Researcher: The target is the ribonuclease P protein component of Parcubacteria group bacterium ADurb.Bin016: MLKKQYHLTKKKDFNRLFKAAETKYYGKLIGVRVVTNGLNYNRFGFIVSRRYCRLATERNLIKRRLASIVKENLCKMVKGYDIVIVVIAPYSLLKFDDLQQELIKAWKKLKLIV

The starting binder is a nanobody, numbered sequentially rather than by an antibody scheme: QVQLVESGGGLVQAGGSLRLSCAASGRIDDTDAMGWFRQAPGKEREFVAVVNLRFGLTDYAHSVKGRFTISRDNAKNTVYLQMNSLKPEDTAVYYCAVAPGFFFPEAPWYWGQGTQVTVSS

This is the structural model for those sequences.
Amino acid sequence: MLKKQYHLTKKKDFNRLFKAAETKYYGKLIGVRVVTNGLNYNRFGFIVSRRYCRLATERNLIKRRLASIVKENLCKMVKGYDIVIVVIAPYSLLKFDDLQQELIKAWKKLKLIV
Amino acid sequence: QVQLVESGGGLVQAGGSLRLSCAASGRIDDTDAMGWFRQAPGKEREFVAVVNLRFGLTDYAHSVKGRFTISRDNAKNTVYLQMNSLKPEDTAVYYCAVAPGFFFPEAPWYWGQGTQVTVSS
């Protein structure tokens, strides 16, 4: 899976995304915010709400799907960004292929994939 | 479904203080954000302040930084807006809102009815 070094975990890092992120995508299934990080690699946060995925097993499954899509595209991505991916649709709509399609669309619009 | 009820508005002299409350009923998740907008007569609704519920992260409109403080009650689905050093320009209807945690002010889902704040010179 996606290695620990590529995960956002600290409140400070999420604060930077919350306050200063100017580049964003808000779609049907996911929202994405991006901020520069000064590193030579990208880091990812995955937010899956009980509002959309009521069961912990559902939330964990969706997080794993998102992490898998990120891993498949990691080498293609422009480096040096912290990225938060927020699920904004109910579990029943969050099929792997649809998530992948929208994430790739979001990353292209955000200039994260060349 | 979420209902939001604001309270604490009123008339105050310039330089004075008010504390607004917003009580949420229904399902609020810790990945949500709650916050405040305001709308003066004849003007567009504008962002005032927000708190992200999971991390307690806060942000403010430039016009209110240093004067307003948003906070929350961890035991309740309630947020507060402490408004100090009030100016006539702060006169507006203040609305509570709920949004996805990183997409306030961009995508509020739910709105309160509003509470009037009037600041006299």
């Amino acid at each position: 899976m996606l290695k620990k070094q590529y995960h956002l975990t600290k409140k400070k890092d999420f604060n930077r995304l919350f306050k200063a992120a100017e580049t964003k995508y808000y779609g049907k299934l996911i929202g994405v915010r991006v901020v520069t990080n000064g590193l030579n690699y990208n880091r990812f946060g995955f937010i899956v709400s009980r509002r959309y995925c009521r069961l912990a097993t559902e939330r964990n499954l969706i997080k794993r799907r998102l992490a898998s899509i990120v891993k498949e595209n990691l080498c293609k991505m422009v480096k040096g960004y912290d990225i938060v991916i927020v699920v904004i649709a109910p579990y029943s709509l969050l099929k792997f292929d649809d998530l992948q399609q929208e994430l790739i669309k979001a990353w292209k619009k955000l200039k994260l994939i060349v | 479904q979420v209902q939001l009820v604001e309270s604490g508005g009123g008339l105050v002299q310039a330089g004075g203080s008010l504390r607004l409350s917003c009580a949420a009923s229904g399902r609020i998740d810790d990945t949500d954000a709650m916050g405040w907008f305001r709308q003066a007569p004849g003007k567009e609704r504008e962002f005032v302040a927000v708190v992200n519920l999971r991390f307690g992260l806060t942000d403010y409109a430039h016009s209110v930084k240093g004067r307003f403080t948003i906070s929350r009650d961890n035991a309740k689905n309630t947020v507060y807006l402490q408004m100090n050093s009030l100016k006539p320009e702060d006169t507006a209807v203040y609305y509570c809102a709920v949004a996805p945690g990183f997409f306030f002010p961009e995508a509020p889902w739910y709105w309160g009815q509003g509470t009037q704040v009037t600041v006299s010179s």

Where does it sit?

Modeller: Every structure and binding effect here is computed, not measured. CDR1 lies against target Ile47 and the Ser49–Arg51 loop, and CDR2 against the helix carrying target Lys11, Phe14 and Phe18. In CDR3, Phe102 sits among target Phe14, Leu17, Phe18 and Val84, Phe103 rests on the neighbouring strands, and Trp109 meets target Arg51 and Tyr52.

Researcher: Does p.Pro105Arg in CDR3 make a tighter or looser binder?

Modeller: Tighter, by prediction, so it becomes the incumbent. Proline has no steady contact, and arginine only grazes target Phe18. Binder Asp59 also gains contact with that ring, so the benefit may be indirect.

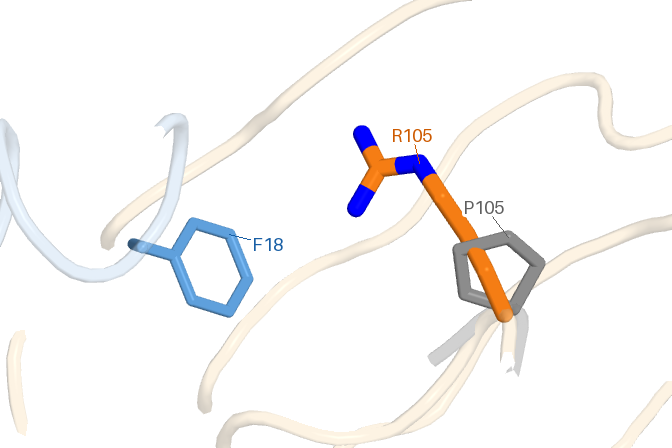
The p.Pro105Arg substitution beside target Phe18, with the old side chain gray, the new one orange and target residues blue. Throughout, dashed lines are the polar contacts of just the one model drawn; only those that persist from model to model count as bonds in the text.

Researcher: Is p.Asn52Phe/p.Phe102Glu predicted to be better?

Modeller: No, far worse. Binder position 52 touches target Phe18 either way. Glu102 gains a hydrogen bond to that residue's backbone but loses packing against target Phe14, Arg33 and Val86. Burying a charge in this greasy pocket is probably costly, though neither substitution is isolated.

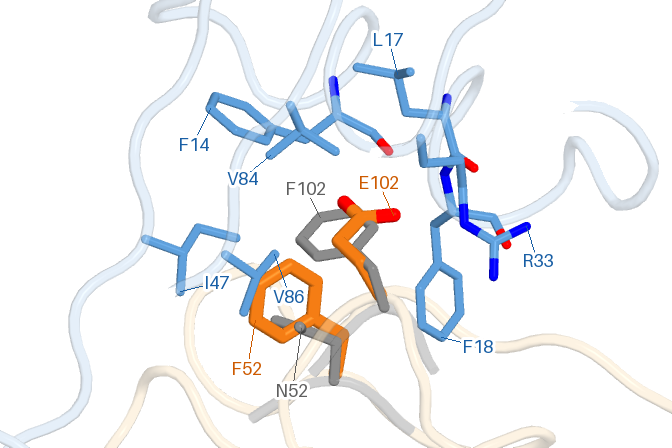
The p.Asn52Phe/p.Phe102Glu pair with target Phe14, Leu17 and Phe18.

Researcher: Can p.Glu106Tyr in CDR3 out-bind the incumbent?

Modeller: No, it ties in the prediction and is not kept. Tyrosine still rests against target Lys24 but gives up glutamate's salt bridges to target Lys24 and Arg33, which suggests they are replaceable.

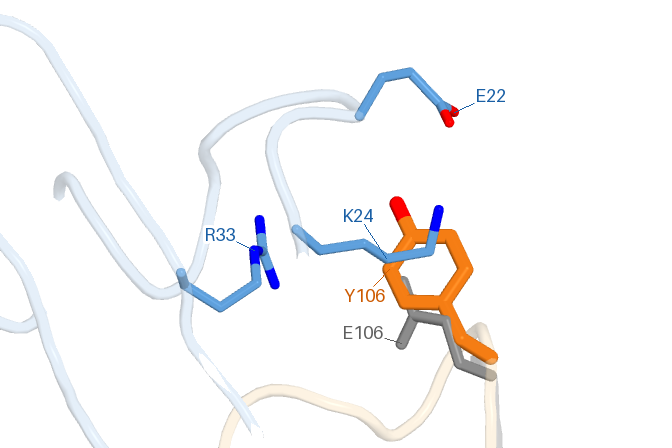
The p.Glu106Tyr substitution near target Lys24 and Arg33.

Researcher: Is p.Phe55Asp/p.Arg105Phe tighter or looser?

Modeller: Far looser, as modelled. In CDR2, Asp55 keeps the backbone hydrogen bond to target Lys11 but loses the ring's contact with target Phe14. Binder Phe105 finds no steady partner. Lost aromatic packing is a plausible cause, although removing Arg105 may contribute.

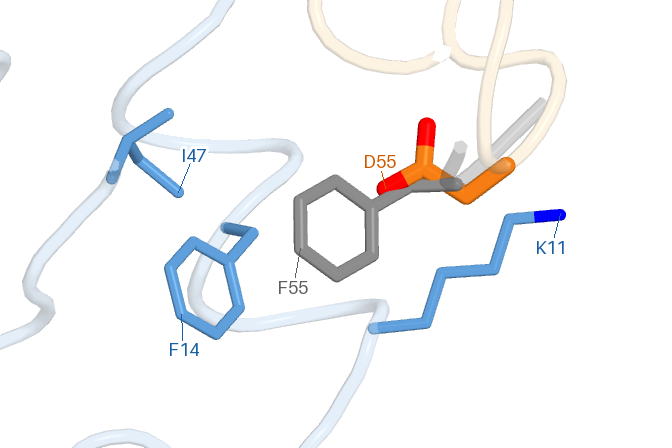
The p.Phe55Asp substitution with target Lys11, Phe14 and Ile47.

Researcher: Is p.Glu106Tyr/p.Trp109Asp expected to be the better binder?

Modeller: Yes, predicted better, and both are carried forward. Asp109 replaces tryptophan's packing against target Arg51 and Tyr52 with a salt bridge to Arg51, still hydrogen-bonding to Tyr52. Binder Tyr106 again lies against target Lys24. Since that substitution alone ties, the gain points to Asp109, whose charge suits this basic loop.

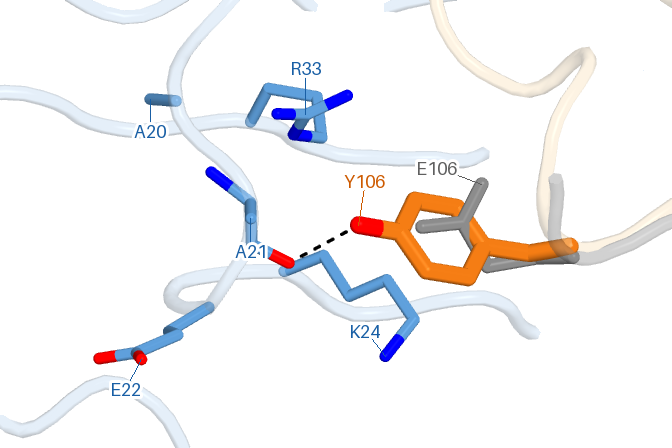
The p.Glu106Tyr substitution with target Glu22, Lys24 and Arg33.

Researcher: Can p.Phe55Tyr/p.Phe103Tyr beat that incumbent?

Modeller: No, its predicted binding falls far short. Binder Tyr55 trades target Ile47 for Lys11. Binder Tyr103 hydrogen-bonds to the backbone of target Tyr25 and Val32 but loses packing against Lys24 and Val32. The new bonds may not repay the cost of burying hydroxyls, and either substitution could be responsible.

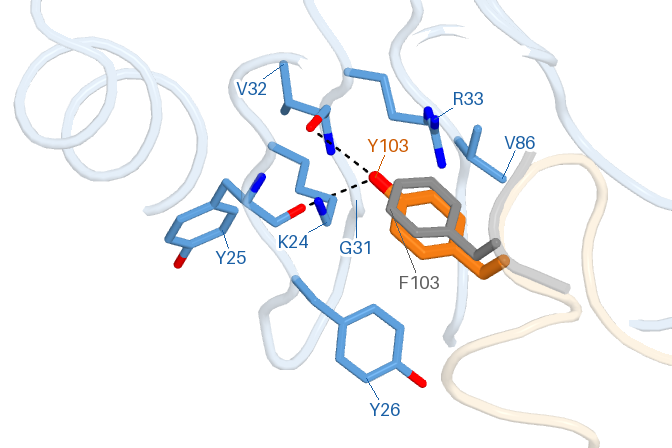
The p.Phe103Tyr substitution with target Tyr25, Tyr26 and Val32.

Researcher: Does p.Phe102Lys tighten or loosen binding?

Modeller: It loosens predicted binding greatly. The variant cannot be placed with confidence, so its contacts are unknown. Presumably a charged amine is a poor replacement for the ring among target Phe14, Leu17, Phe18 and Val84.

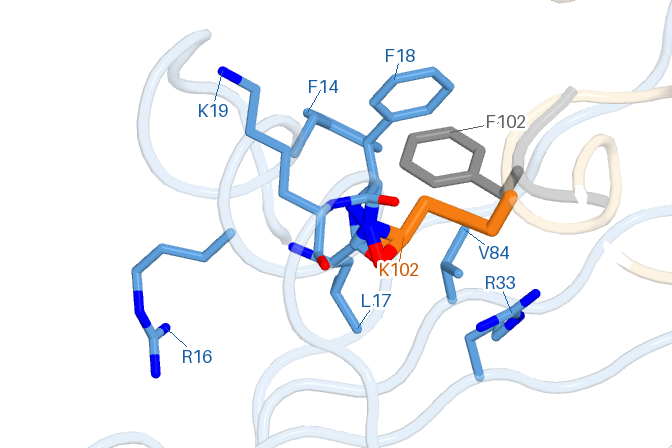
The p.Phe102Lys substitution with target Phe14, Leu17, Phe18 and Val84.

Researcher: Is p.Phe55Asp/p.Phe102Tyr predicted to improve on the incumbent?

Modeller: No, it comes out far worse. Binder Tyr102 keeps the pocket contacts and adds target Ile47, but brings a hydroxyl into nonpolar surroundings. Binder Asp55 leaves target Phe14 and Ile47 for Lys11. Both steps containing Asp55 fare badly, which casts suspicion on it without clearing the tyrosine.

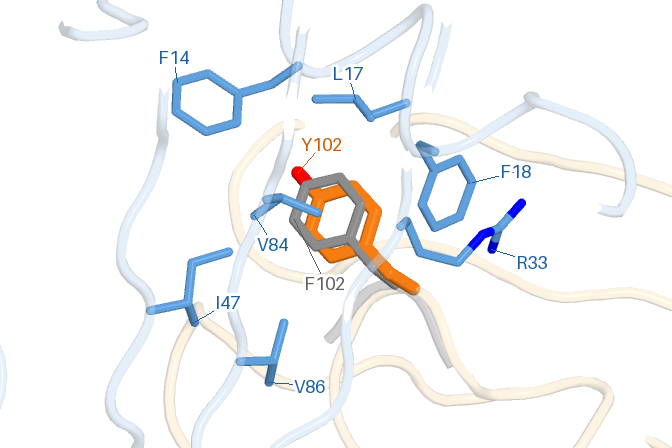
The p.Phe102Tyr substitution among target Phe14, Phe18 and Ile47.

Researcher: Can p.Asp59Glu/p.Phe103Trp out-bind the incumbent?

Modeller: No, it is predicted to fall short. Binder Glu59 keeps target Phe18 but loses Lys19. Binder Trp103 reaches target Ile88 while losing Lys24 and Val32, and CDR1 sheds some contacts. The larger ring may shift the fit, though the longer acid could also matter.

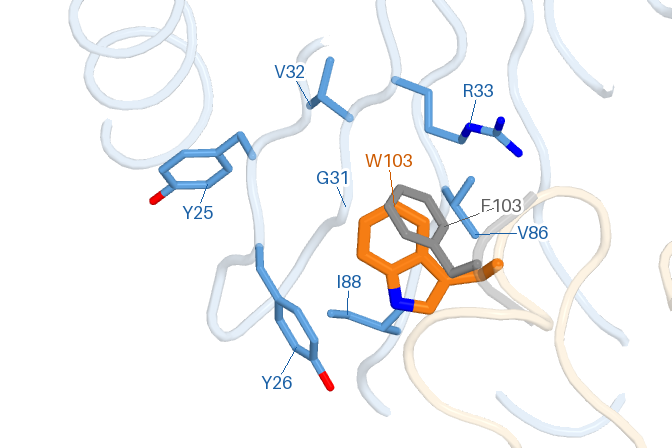
The p.Phe103Trp substitution with target Tyr26, Val32 and Ile88.

Researcher: Is p.Asp32Ser in CDR1 tighter or looser?

Modeller: Looser, by prediction. Aspartate hydrogen-bonds to target Ser49 and forms a salt bridge with target Arg51, whereas serine holds neither. It is probably too short, and it lacks the complementary charge.

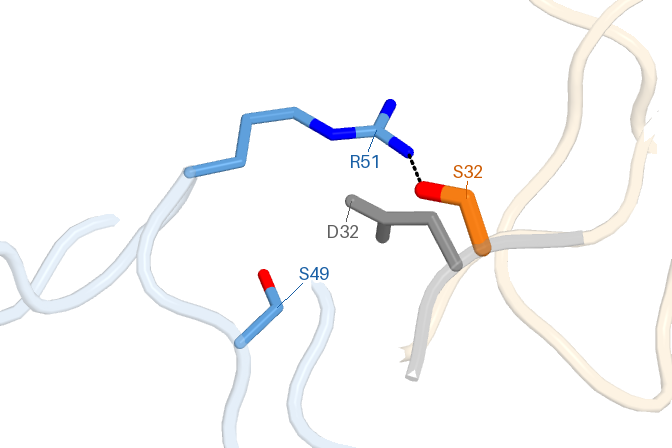
The p.Asp32Ser substitution beside target Ser49 and Arg51.

Researcher: Is p.Phe102Gly/p.Tyr106Glu the better binder?

Modeller: No, predicted far worse. Binder Glu106 recovers its salt bridge to target Lys24, but Gly102 only brushes target Phe18 and Arg33. Glutamate and tyrosine tie at 106 in the earlier comparison, so the emptied pocket is the likely cause.

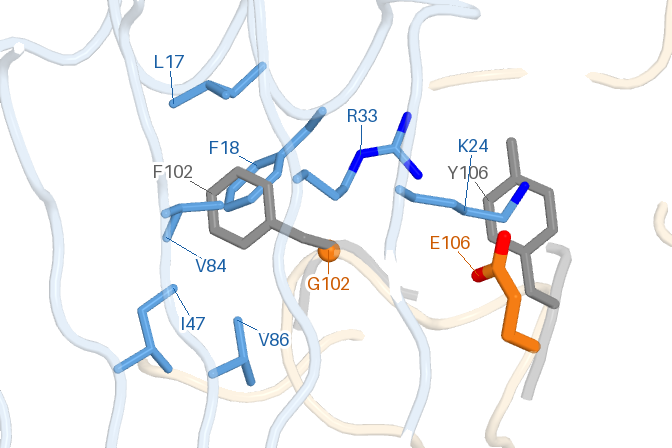
The p.Phe102Gly/p.Tyr106Glu pair with target Phe18, Lys24 and Arg33.

Researcher: Can p.Phe102Leu beat the incumbent?

Modeller: No, its modelled binding falls short. Leucine keeps target Leu17, Phe18 and Val84 and adds packing against Arg33 and Ile47, but loses Phe14. Hydrophobicity seems to meet part of the pocket's needs, with a flat aromatic ring filling it better.

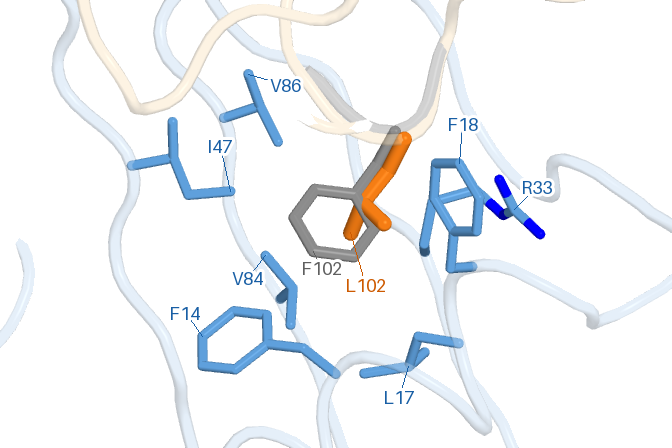
The p.Phe102Leu substitution among target Phe14, Leu17 and Ile47.

Researcher: Does p.Ala33Asp/p.Thr58Asn bind more tightly or more loosely?

Modeller: More tightly in the prediction, and both join the incumbent. In CDR1, Asp33 reaches target Phe18, where alanine has no steady contact. In CDR2, Asn58 only skims the target, as threonine does. Binder Gly56 gains a backbone hydrogen bond to target Lys11, and binder Phe102 gains target Ile47. The loops may settle better, but neither substitution can take sole credit.

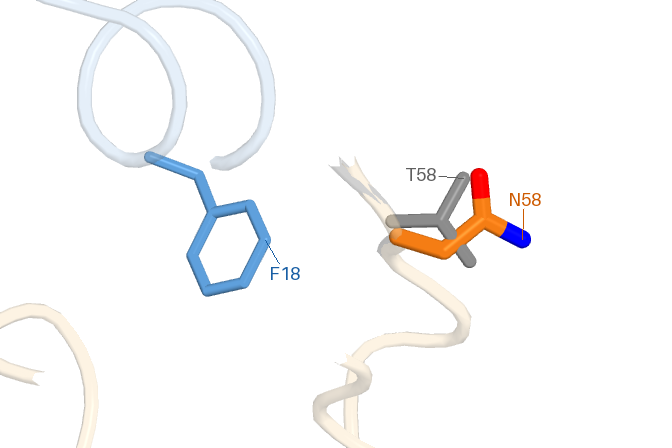
The p.Thr58Asn substitution near target Phe18.

Researcher: Is p.Val98Ile/p.Ala99Asn predicted to be better?

Modeller: No, far worse. Both CDR3 positions merely graze target Arg51 before and after, so their own contacts do not explain it. Elsewhere, CDR2 loses contacts with target Ile47 and Lys19, which may reflect altered loop shape.

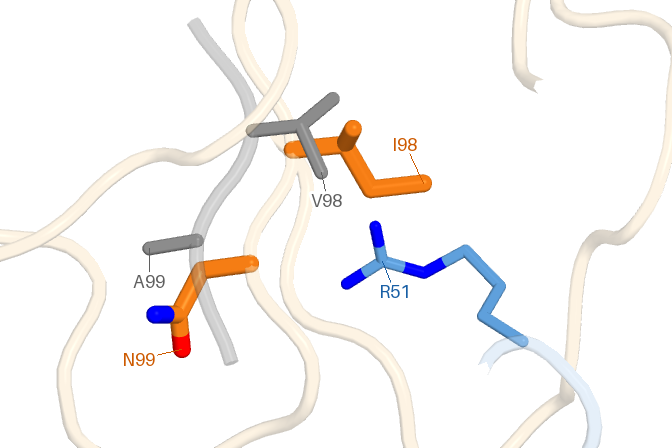
The p.Val98Ile/p.Ala99Asn pair near target Arg51.

Researcher: Can p.Asp59Met/p.Pro100Trp out-bind the incumbent?

Modeller: No, it is computed to fall far short. Binder Met59 keeps target Phe18 and Lys19 but removes a negative charge beside the lysine. Binder Trp100 keeps target Ile88 and adds Tyr26 and Tyr52, while binder Asp32, Asn52 and Gly56 lose contacts. Proline's rigidity may be worth more than the added surface, but the two effects cannot be separated.

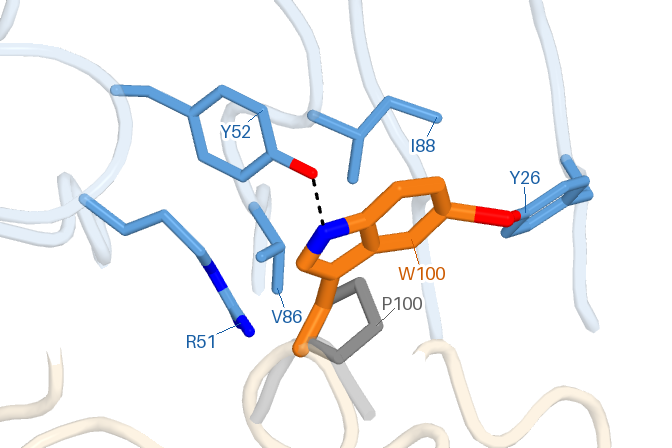
The p.Pro100Trp substitution with target Tyr26, Tyr52 and Ile88.

Researcher: Is p.Asp33Ala/p.Asp109Phe tighter or looser?

Modeller: Looser, as predicted. Binder Ala33 loses target Phe18, and binder Phe109 lies against target Arg51 without aspartate's salt bridge. This fits a preference for an acid at 109, though both losses may count.

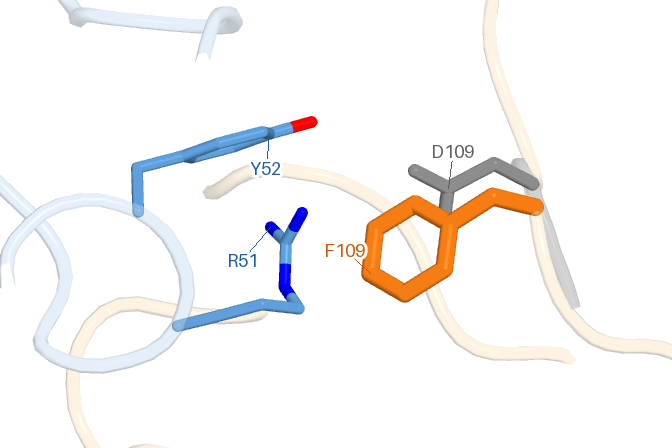
The p.Asp109Phe substitution beside target Arg51 and Tyr52.

Researcher: Which design is best overall?

Modeller: The one carrying p.Ala33Asp/p.Thr58Asn/p.Pro105Arg/p.Glu106Tyr/p.Trp109Asp. It has a confidently modelled interface and is predicted to bind far better than the start: QVQLVESGGGLVQAGGSLRLSCAASGRIDDTDDMGWFRQAPGKEREFVAVVNLRFGLNDYAHSVKGRFTISRDNAKNTVYLQMNSLKPEDTAVYYCAVAPGFFFRYAPDYWGQGTQVTVSS

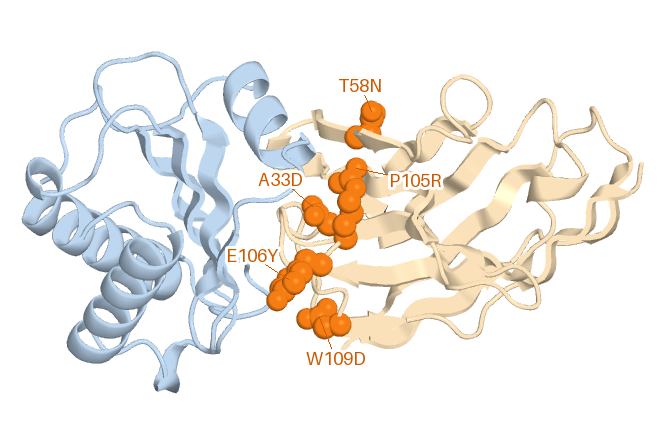
The final complex, with the target pale blue, the binder pale orange and side chains that differ from the start as orange spheres.

Researcher: What does this target want from a binder?

Modeller: The predictions favor a nonpolar aromatic core with acids beside it. The clearest case is binder Phe102, in the pocket of target Phe14, Leu17, Phe18 and Val84, where even leucine does worse. They also favor keeping binder Phe55 and Phe103, although that evidence comes from paired substitutions. Binder Asp32 and Asp109 suit target Arg51, while binder position 106 accepts glutamate or tyrosine. Binder Arg105 and the Asp33/Asn58 pair help for less evident reasons.

The predictions argue against charges, hydroxyls, cavities or extra bulk in the core, and for caution in enlarging binder residues 98 to 100. A new contact is no guarantee of improvement when established ones are lost.